# Reshaping a minibinder for a DNA methyltransferase-like domain

The target is an Oceanospirillum protein containing a methylated-DNA-[protein]-cysteine S-methyltransferase DNA binding domain, and its partner is a 66-residue minibinder. Every structure and outcome here is computed, and none comes from a binding experiment.

Target sequence: MNDSPIPKQVLITSMVAQIPEGRFSTYGRIAALLPETHARQVARVLAQLPAGSTLPWHRVVNSQFKASTFGHCAEQQARLRAEGLLFDQKGRLPKDKVWPESLSTTDTQPEKFCKKISNSET

Starting binder: NNSPEAIKIRETIEIIKEIKRSLQDGVQEIDEKEDDTEEDEELAIGMVVFIMYLNSIIISLQELLQ

The two are predicted to dock like this:
């Protein structure tokens, strides 16, 4: 009987793979979707991706909604623009495109918001 | 492909992979710290960004081998 727990790396990569085209997320938001997971663990898993990975890592940005500014990855910005994401004059992605929408830290009722997402709209 | 140019390109890729491994080790060290600080999270995220830049360089060099 194979009942080993799912490795954290698999959970994190599966969650990143679910970010819809035209949307983006952050390291902290991905972590918040998973039990006992921190932004540092998301970073560690993404750091281990092989060159040429097809995982949509480009859809994961920092907490300021900015694509990378250190070593500036033109590829990440180009991929996000090709998906219809428009950067403002400070280089930030629009808040209304963050995924999942229900995890905004400005909301006072995260449990209620999470229920709304699980009942998903079409 | 065993040309002198291809050999140098492969050697360069291996040097970049060594730098990448050092950064990956740094991210893992931050992940393993007892202290859970915002500064450590931001540092780890910044290292990921640099690793992705190095990945793009590796891909570009591998394309020269084709």
């Amino acid at each position: 009987m194979n009942d080993s727990p799912i490795p954290k790396q698999v959970l994190i990569t599966s969650m990143v793979a679910q970010i819809p085209e035209g949307r983006f997320s952050t390291y902290g938001r991905i972590a918040a979707l998973l039990p006992e997971t921190h932004a540092r663990q998301v970073a560690r898993v993404l750091a281990q991706l092989p060159a040429g990975s097809t995982l949509p890592w480009h859809r994961v940005v920092n907490s300021q909604f900015k694509a990378s500014t250190f070593g500036h990855c033109a590829e990440q910005q180009a991929r996000l623009r090709a998906e219809g994401l428009l950067f403002d004059q400070k280089g930030r992605l629009p808040k209304d495109k963050v995924w999942p929408e229900s995890l905004s830290t400005t909301d006072t009722q995260p449990e209620k918001f999470c229920k709304k997402i699980s009942n998903s709209e079409t | 492909n065993n040309s002198p140019e291809a050999i140098k390109i492969r050697e360069t890729i291996e040097i970049i992979k060594e730098i990448k491994r050092s950064l990956q080790d740094g991210v893992q060290e931050i992940d393993e710290k007892e202290d859970d600080t915002e500064e450590d999270e931001e540092l780890a995220i910044g290292m990921v960004v640099f690793i992705m830049y190095l990945n793009s360089i590796i891909i570009s060099l591998q394309e020269l081998l084709q």

The binder rests two helices against the target. On helix 1, Q24, V27, Q28, I30 and D31 follow the target helix from R40 to Q48. Binder D31 forms a salt bridge with target R44, and D36, in the binder's connecting loop, forms another with target R40. Helix 2 sets V48, I51 and M52 against a largely hydrophobic patch of the target: A43, L46, A47, L49 and W57.

Each round mutates the reference, meaning the best design so far, beginning with this one.

## Round 1: Q28A

Binder Q28 lies against target R44. With alanine there, the modelled interface is essentially unchanged, and the reference stays. A28 only grazes the arginine, suggesting that glutamine's contact adds little.

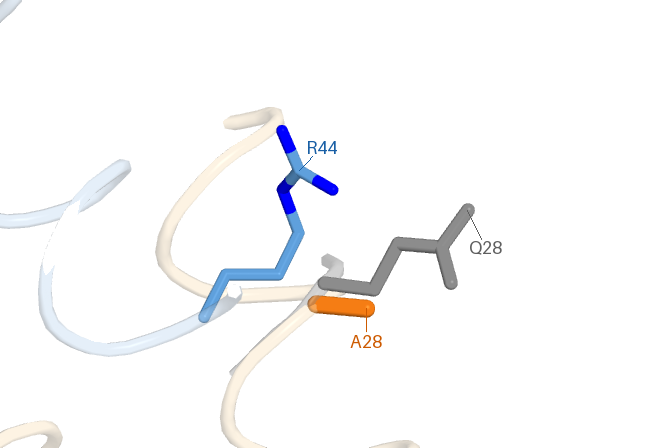
Q28A beside target R44, with the old side chain gray, the new one orange and target residues blue. Here and below, any dashes link polar atoms that lie close in one sampled model; the description keeps to bonds found in a majority of the models.

## Round 2: A44F

Binder A44, on helix 2, just brushes target A43. Phenylalanine is computed to be strongly unfavorable. No reliable pose emerges, perhaps because the ring cannot fit where a methyl group does.

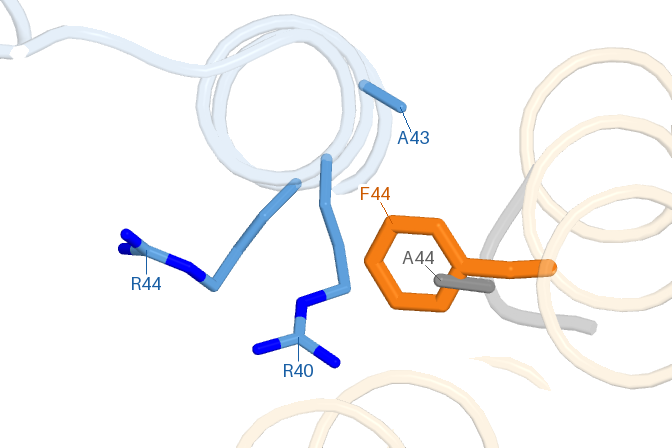
A44F with target R40, A43 and R44.

## Round 3: E42S/F50M/I51M

Of these helix 2 residues, only I51 has a steady contact, with target A47. The variant comes out far behind in the prediction. Its placement is uncertain, and no single mutation can be blamed.

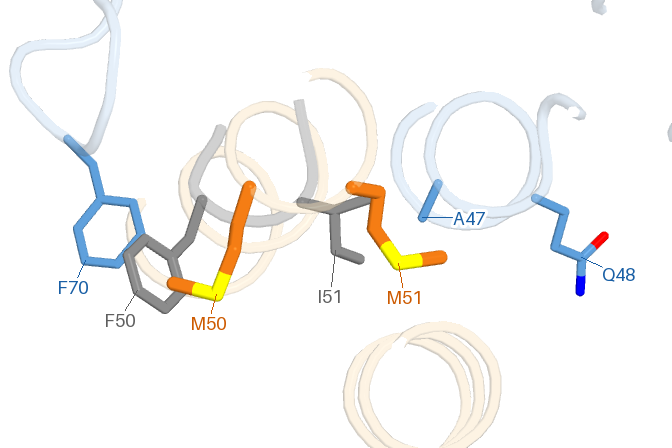
F50M and I51M with target A47, Q48 and F70.

## Round 4: I59V

Binder I59, late in helix 2, touches target loop residues A51 and G52. With valine the modelled interface improves, and I59V joins the reference. V59 touches only target A51. The shorter side chain may sit more easily against the loop, though the contacts alone do not explain the gain.

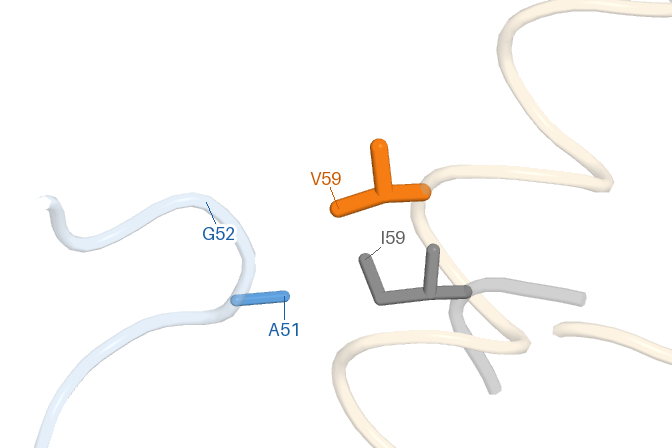
I59V with target A51 and G52.

## Round 5: E42K/I45V/I58Y

In the new reference, binder E42 hydrogen-bonds to target N62, I45 rests on target Y27 and N62, and I58 meets target A51. Changing all three is computed to be highly unfavorable. No dependable pose remains, possibly because contacts are disturbed at both ends of helix 2.

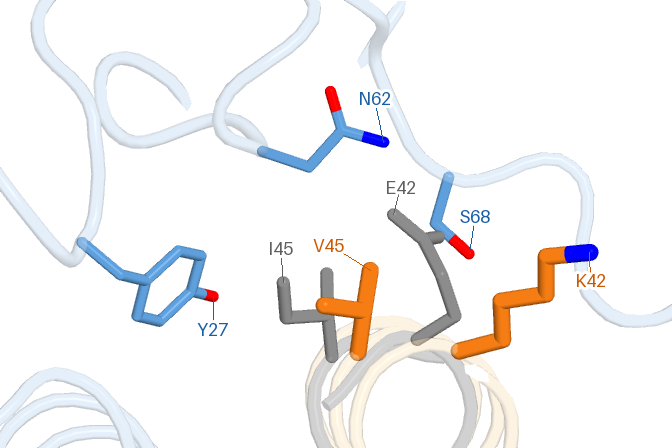
I45V and E42K with target Y27, N62 and S68.

## Round 6: I30E

Binder I30, on helix 1, hydrogen-bonds through its backbone to target R40. With glutamate, the modelled interface deteriorates sharply. The binder finds no settled position despite the added charge near an arginine, so isoleucine's hydrophobic side chain may help hold the backbone in place.

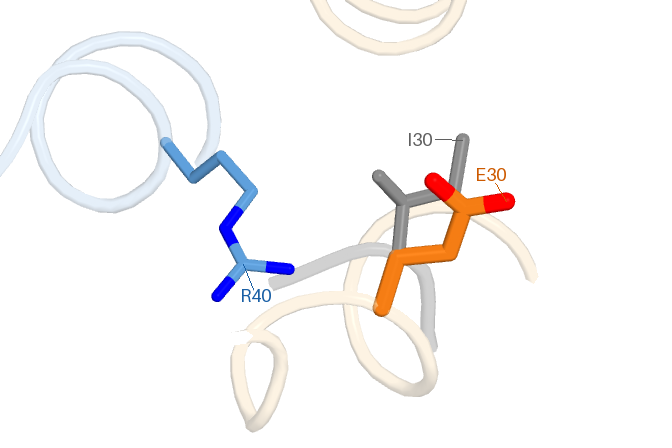
I30E beside target R40.

## Round 7: I30Y/E34Q/S56H

Binder I30 has its backbone bond to target R40, loop residue E34 has no steady partner, and S56 on helix 2 grazes target E75. The combination falls far behind in the prediction.

Y30 and Q34 both touch target R40, and H56 still grazes target E75. However, the backbone hydrogen bonds from binder positions 30, 33 and 35 to the arginine disappear. Simple packing probably cannot replace those directional bonds, whichever mutation disrupts them.

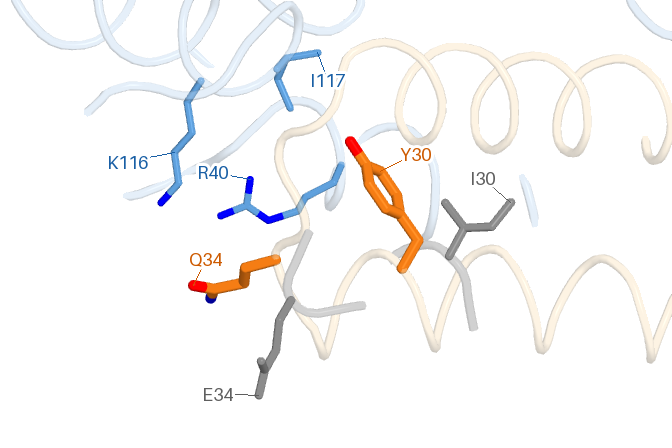
I30Y and E34Q with target R40, K116 and I117.

## Round 8: D31P/E41Y/I51A

Binder D31 touches target R40 and Q41 and pairs with target R44. On helix 2, E41 skims target A39 and I51 covers target A47. The modelled interface deteriorates severely, leaving no trustworthy pose. Proline removes a charge and tends to break helices, making it a plausible but unproven culprit.

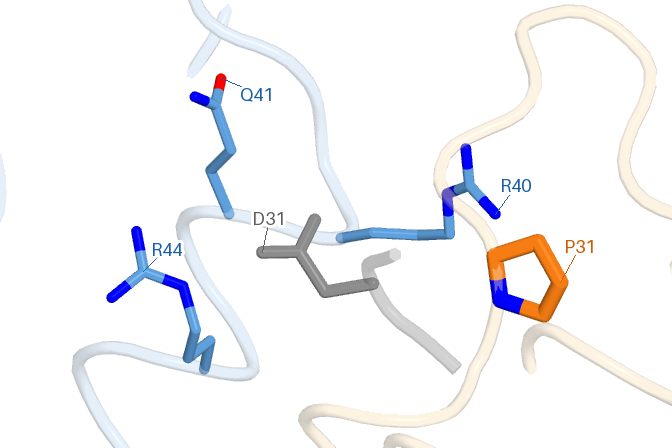
D31P with target R40, Q41 and R44.

## Round 9: M52Y

Binder M52 nestles among target L46, L49 and W57. Tyrosine is computed to be very unfavorable.

Y52 keeps target L46 and W57 but loses L49. On helix 1, binder Q24 leaves target Q48, V27 leaves target A43, and I30 loses its bond to target R40, although D31 gains a salt bridge to that arginine. The rigid ring probably levers the binder out of position.

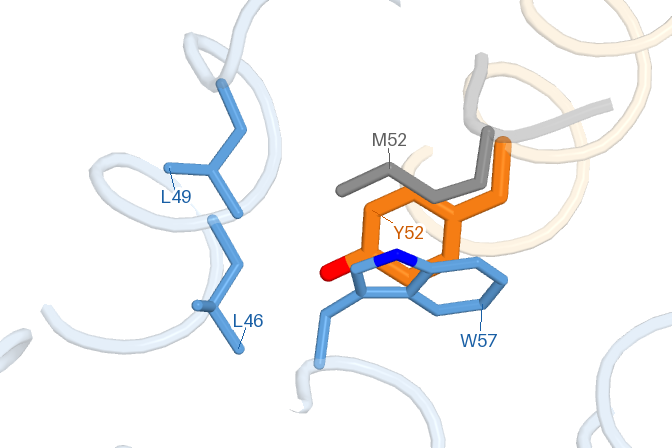
M52Y with target L46, L49 and W57.

## Round 10: I51L

Binder I51 sits on target A47. Its isomer leucine comes out far behind in the prediction, with no convincing pose. Since size and hydrophobicity hardly change, isoleucine's branching close to the backbone likely matters.

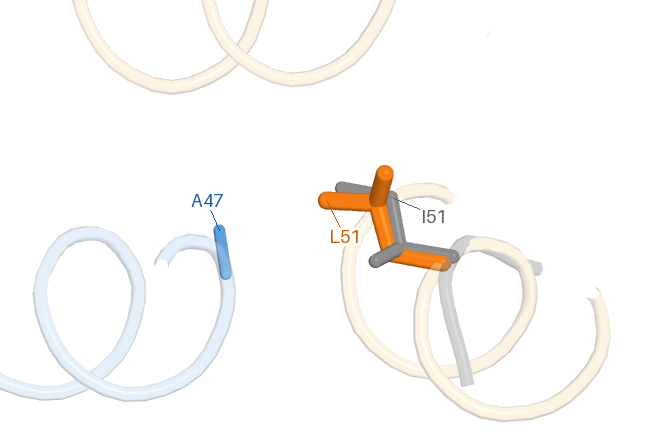
I51L beside target A47.

## Round 11: Q28A

Binder Q28, still against target R44, is again replaced by alanine, now with V59 present. This time the modelled interface improves, and Q28A is carried forward. A28 stays against the arginine, and binder E32 gains a salt bridge to it. The smaller residue may make room for that pairing, though why this differs from round 1 is unclear.

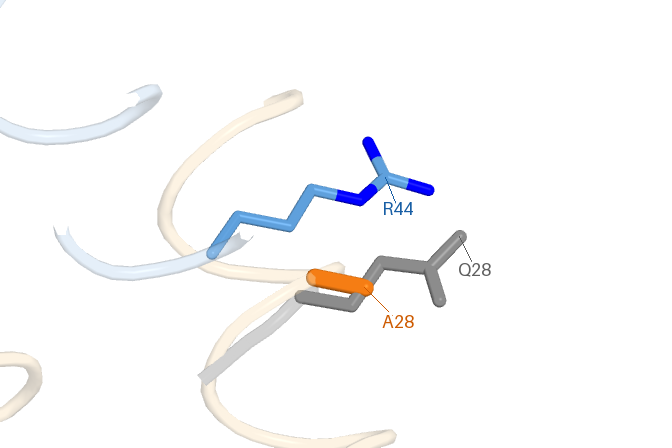
Q28A beside target R44.

## Round 12: D36N/E41R/E42V

Binder D36 forms a salt bridge with target R40, E41 brushes target A39, and E42 hydrogen-bonds to target N62. Replacing all three acids is computed to be strongly unfavorable. The binder cannot be placed reliably, plausibly because a more positive surface suits the target's arginines poorly.

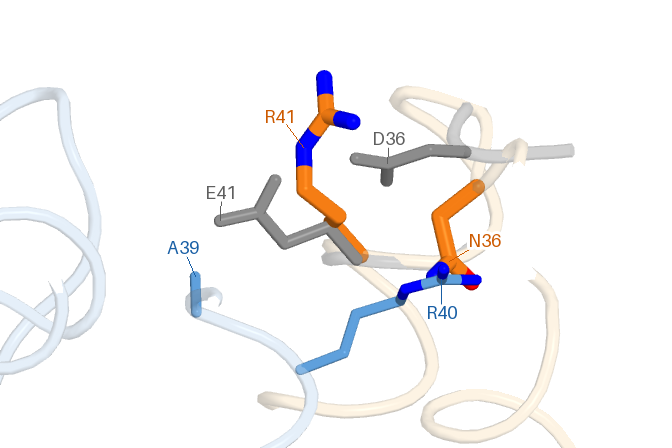
E41R and D36N with target A39 and R40.

## Round 13: I30Q

Binder I30 now both rests against target R40 and bonds to it through the backbone. With glutamine, the modelled interface deteriorates greatly.

Q30 keeps only the hydrogen bond. Binder D31 stops touching target R40, and A28 and E32 lose their contacts with target R44. Together with the glutamate and tyrosine variants, this suggests that a compact aliphatic residue organizes this end of helix 1.

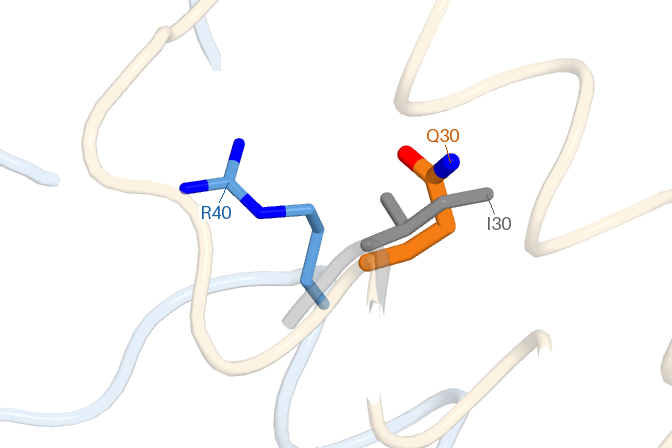
I30Q beside target R40.

## Round 14: F50A

In the current reference, binder F50 lies against target loop residues F70 and G71. Alanine comes out behind in the prediction. It makes no steady contact, presumably being too short to reach the loop.

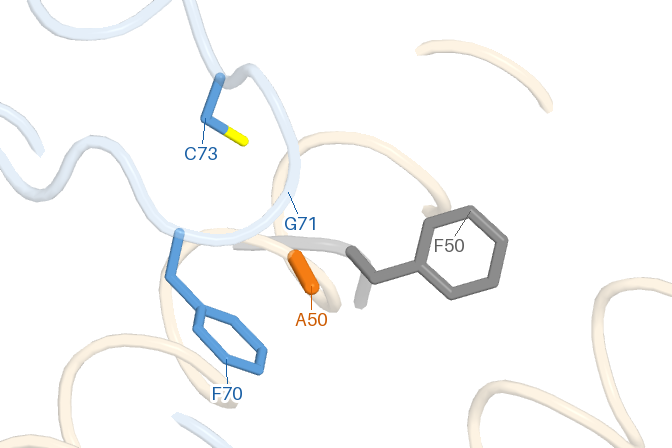
F50A with target F70, G71 and C73.

## Round 15: Y53S

Binder Y53, on helix 2, has no consistent target contact. Serine is computed to be about neutral, and the reference keeps tyrosine. S53 only skims target H72, so neither residue seems to contribute much here.

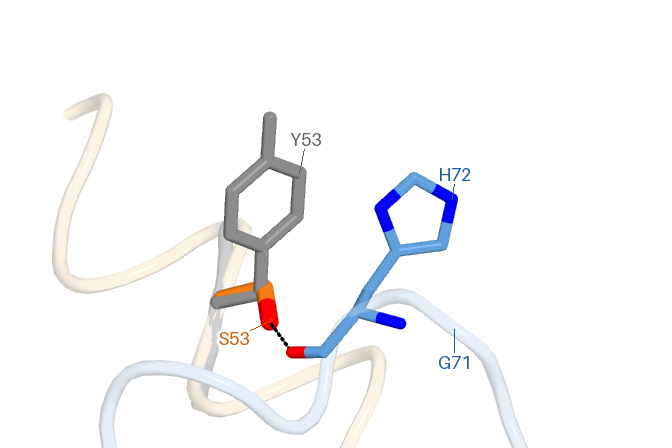
Y53S with target G71 and H72.

## Round 16: M52N

Asparagine replaces binder M52 among target L46, L49 and W57. It comes out ahead in the prediction and enters the reference.

N52 keeps target W57 and hydrogen-bonds to the backbone of target L46. Binder L43 gains target F70, while V49 trades target C73 for W57 and Q76. Even a hydrophobic patch can expose polar backbone, and a short amide may satisfy it while letting helix 2 settle in a way that bulky tyrosine cannot.

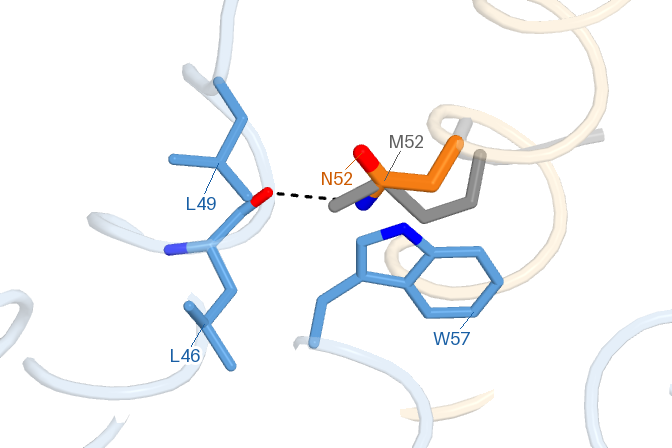
M52N with target L46, L49 and W57.

## Round 17: V48L

Binder V48 fits among target A43, L46 and A47. With leucine, the modelled interface deteriorates drastically. No credible pose is found, suggesting that this snug site cannot take a longer side chain.

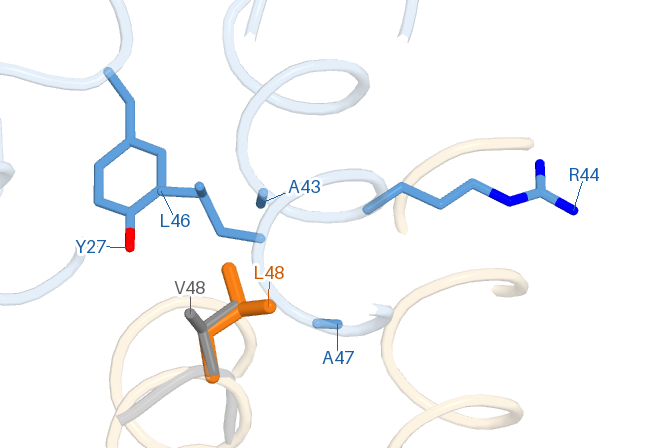
V48L with target Y27, A43, R44, L46 and A47.

## Round 18: K20R/E41M/I57M

Binder K20, on helix 1, grazes target A51, while E41 and I57 on helix 2 have no steady contacts in this reference. The trio is computed to be favorable and is kept.

M41 lies against target Y27, A39 and R40, and binder I30 gains packing against that arginine. R20 still only grazes target A51, and M57 has no steady partner. The flexible, nonpolar M41 is a plausible contributor, but no variant isolates it.

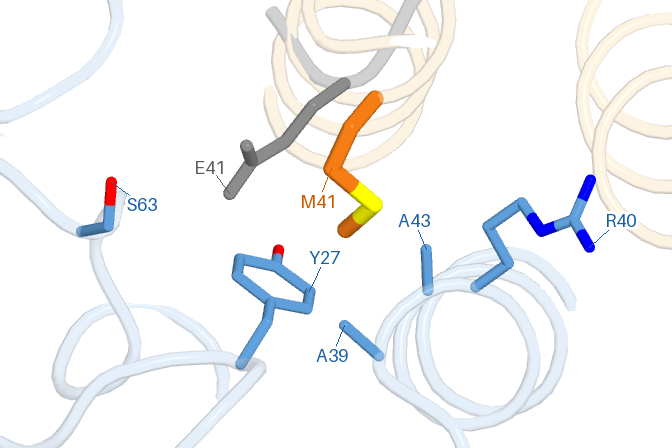
E41M with target Y27, A39, R40, A43 and S63.

## The resulting design: K20R/Q28A/E41M/M52N/I57M/I59V

The round 18 design is the best overall and comes out far ahead of the start in the prediction, with a confidently modelled interface.

Final binder: NNSPEAIKIRETIEIIKEIRRSLQDGVAEIDEKEDDTEEDMELAIGMVVFINYLNSMIVSLQELLQ

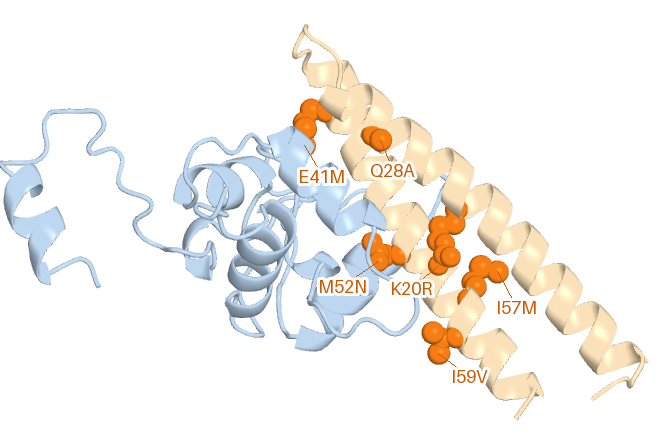
The final complex, with the target pale blue, the binder pale orange and side chains that differ from the start as orange spheres.

## What this target wants from a binder

Around target R40 and R44, the predictions favor acids at binder positions 31, 32 and 36, plus backbone hydrogen bonds from positions 30, 33 and 35. They prefer isoleucine at 30 and, depending on the background, alanine at 28.

On binder helix 2, they favor closely fitted shapes: valine at 48 and isoleucine at 51 over target A47, phenylalanine at 50 beside target F70, and valine at 59 against target A51. Position 52 does best with asparagine reaching the target backbone, and methionine at 41 may help.

The predictions argue against extra bulk at binder positions 44, 48 and 52, polar side chains at 30, altered branching at 51 and loss of the ring at 50. Removing the acids that pair with the target's arginines also looks risky, though that evidence comes only from combined mutations.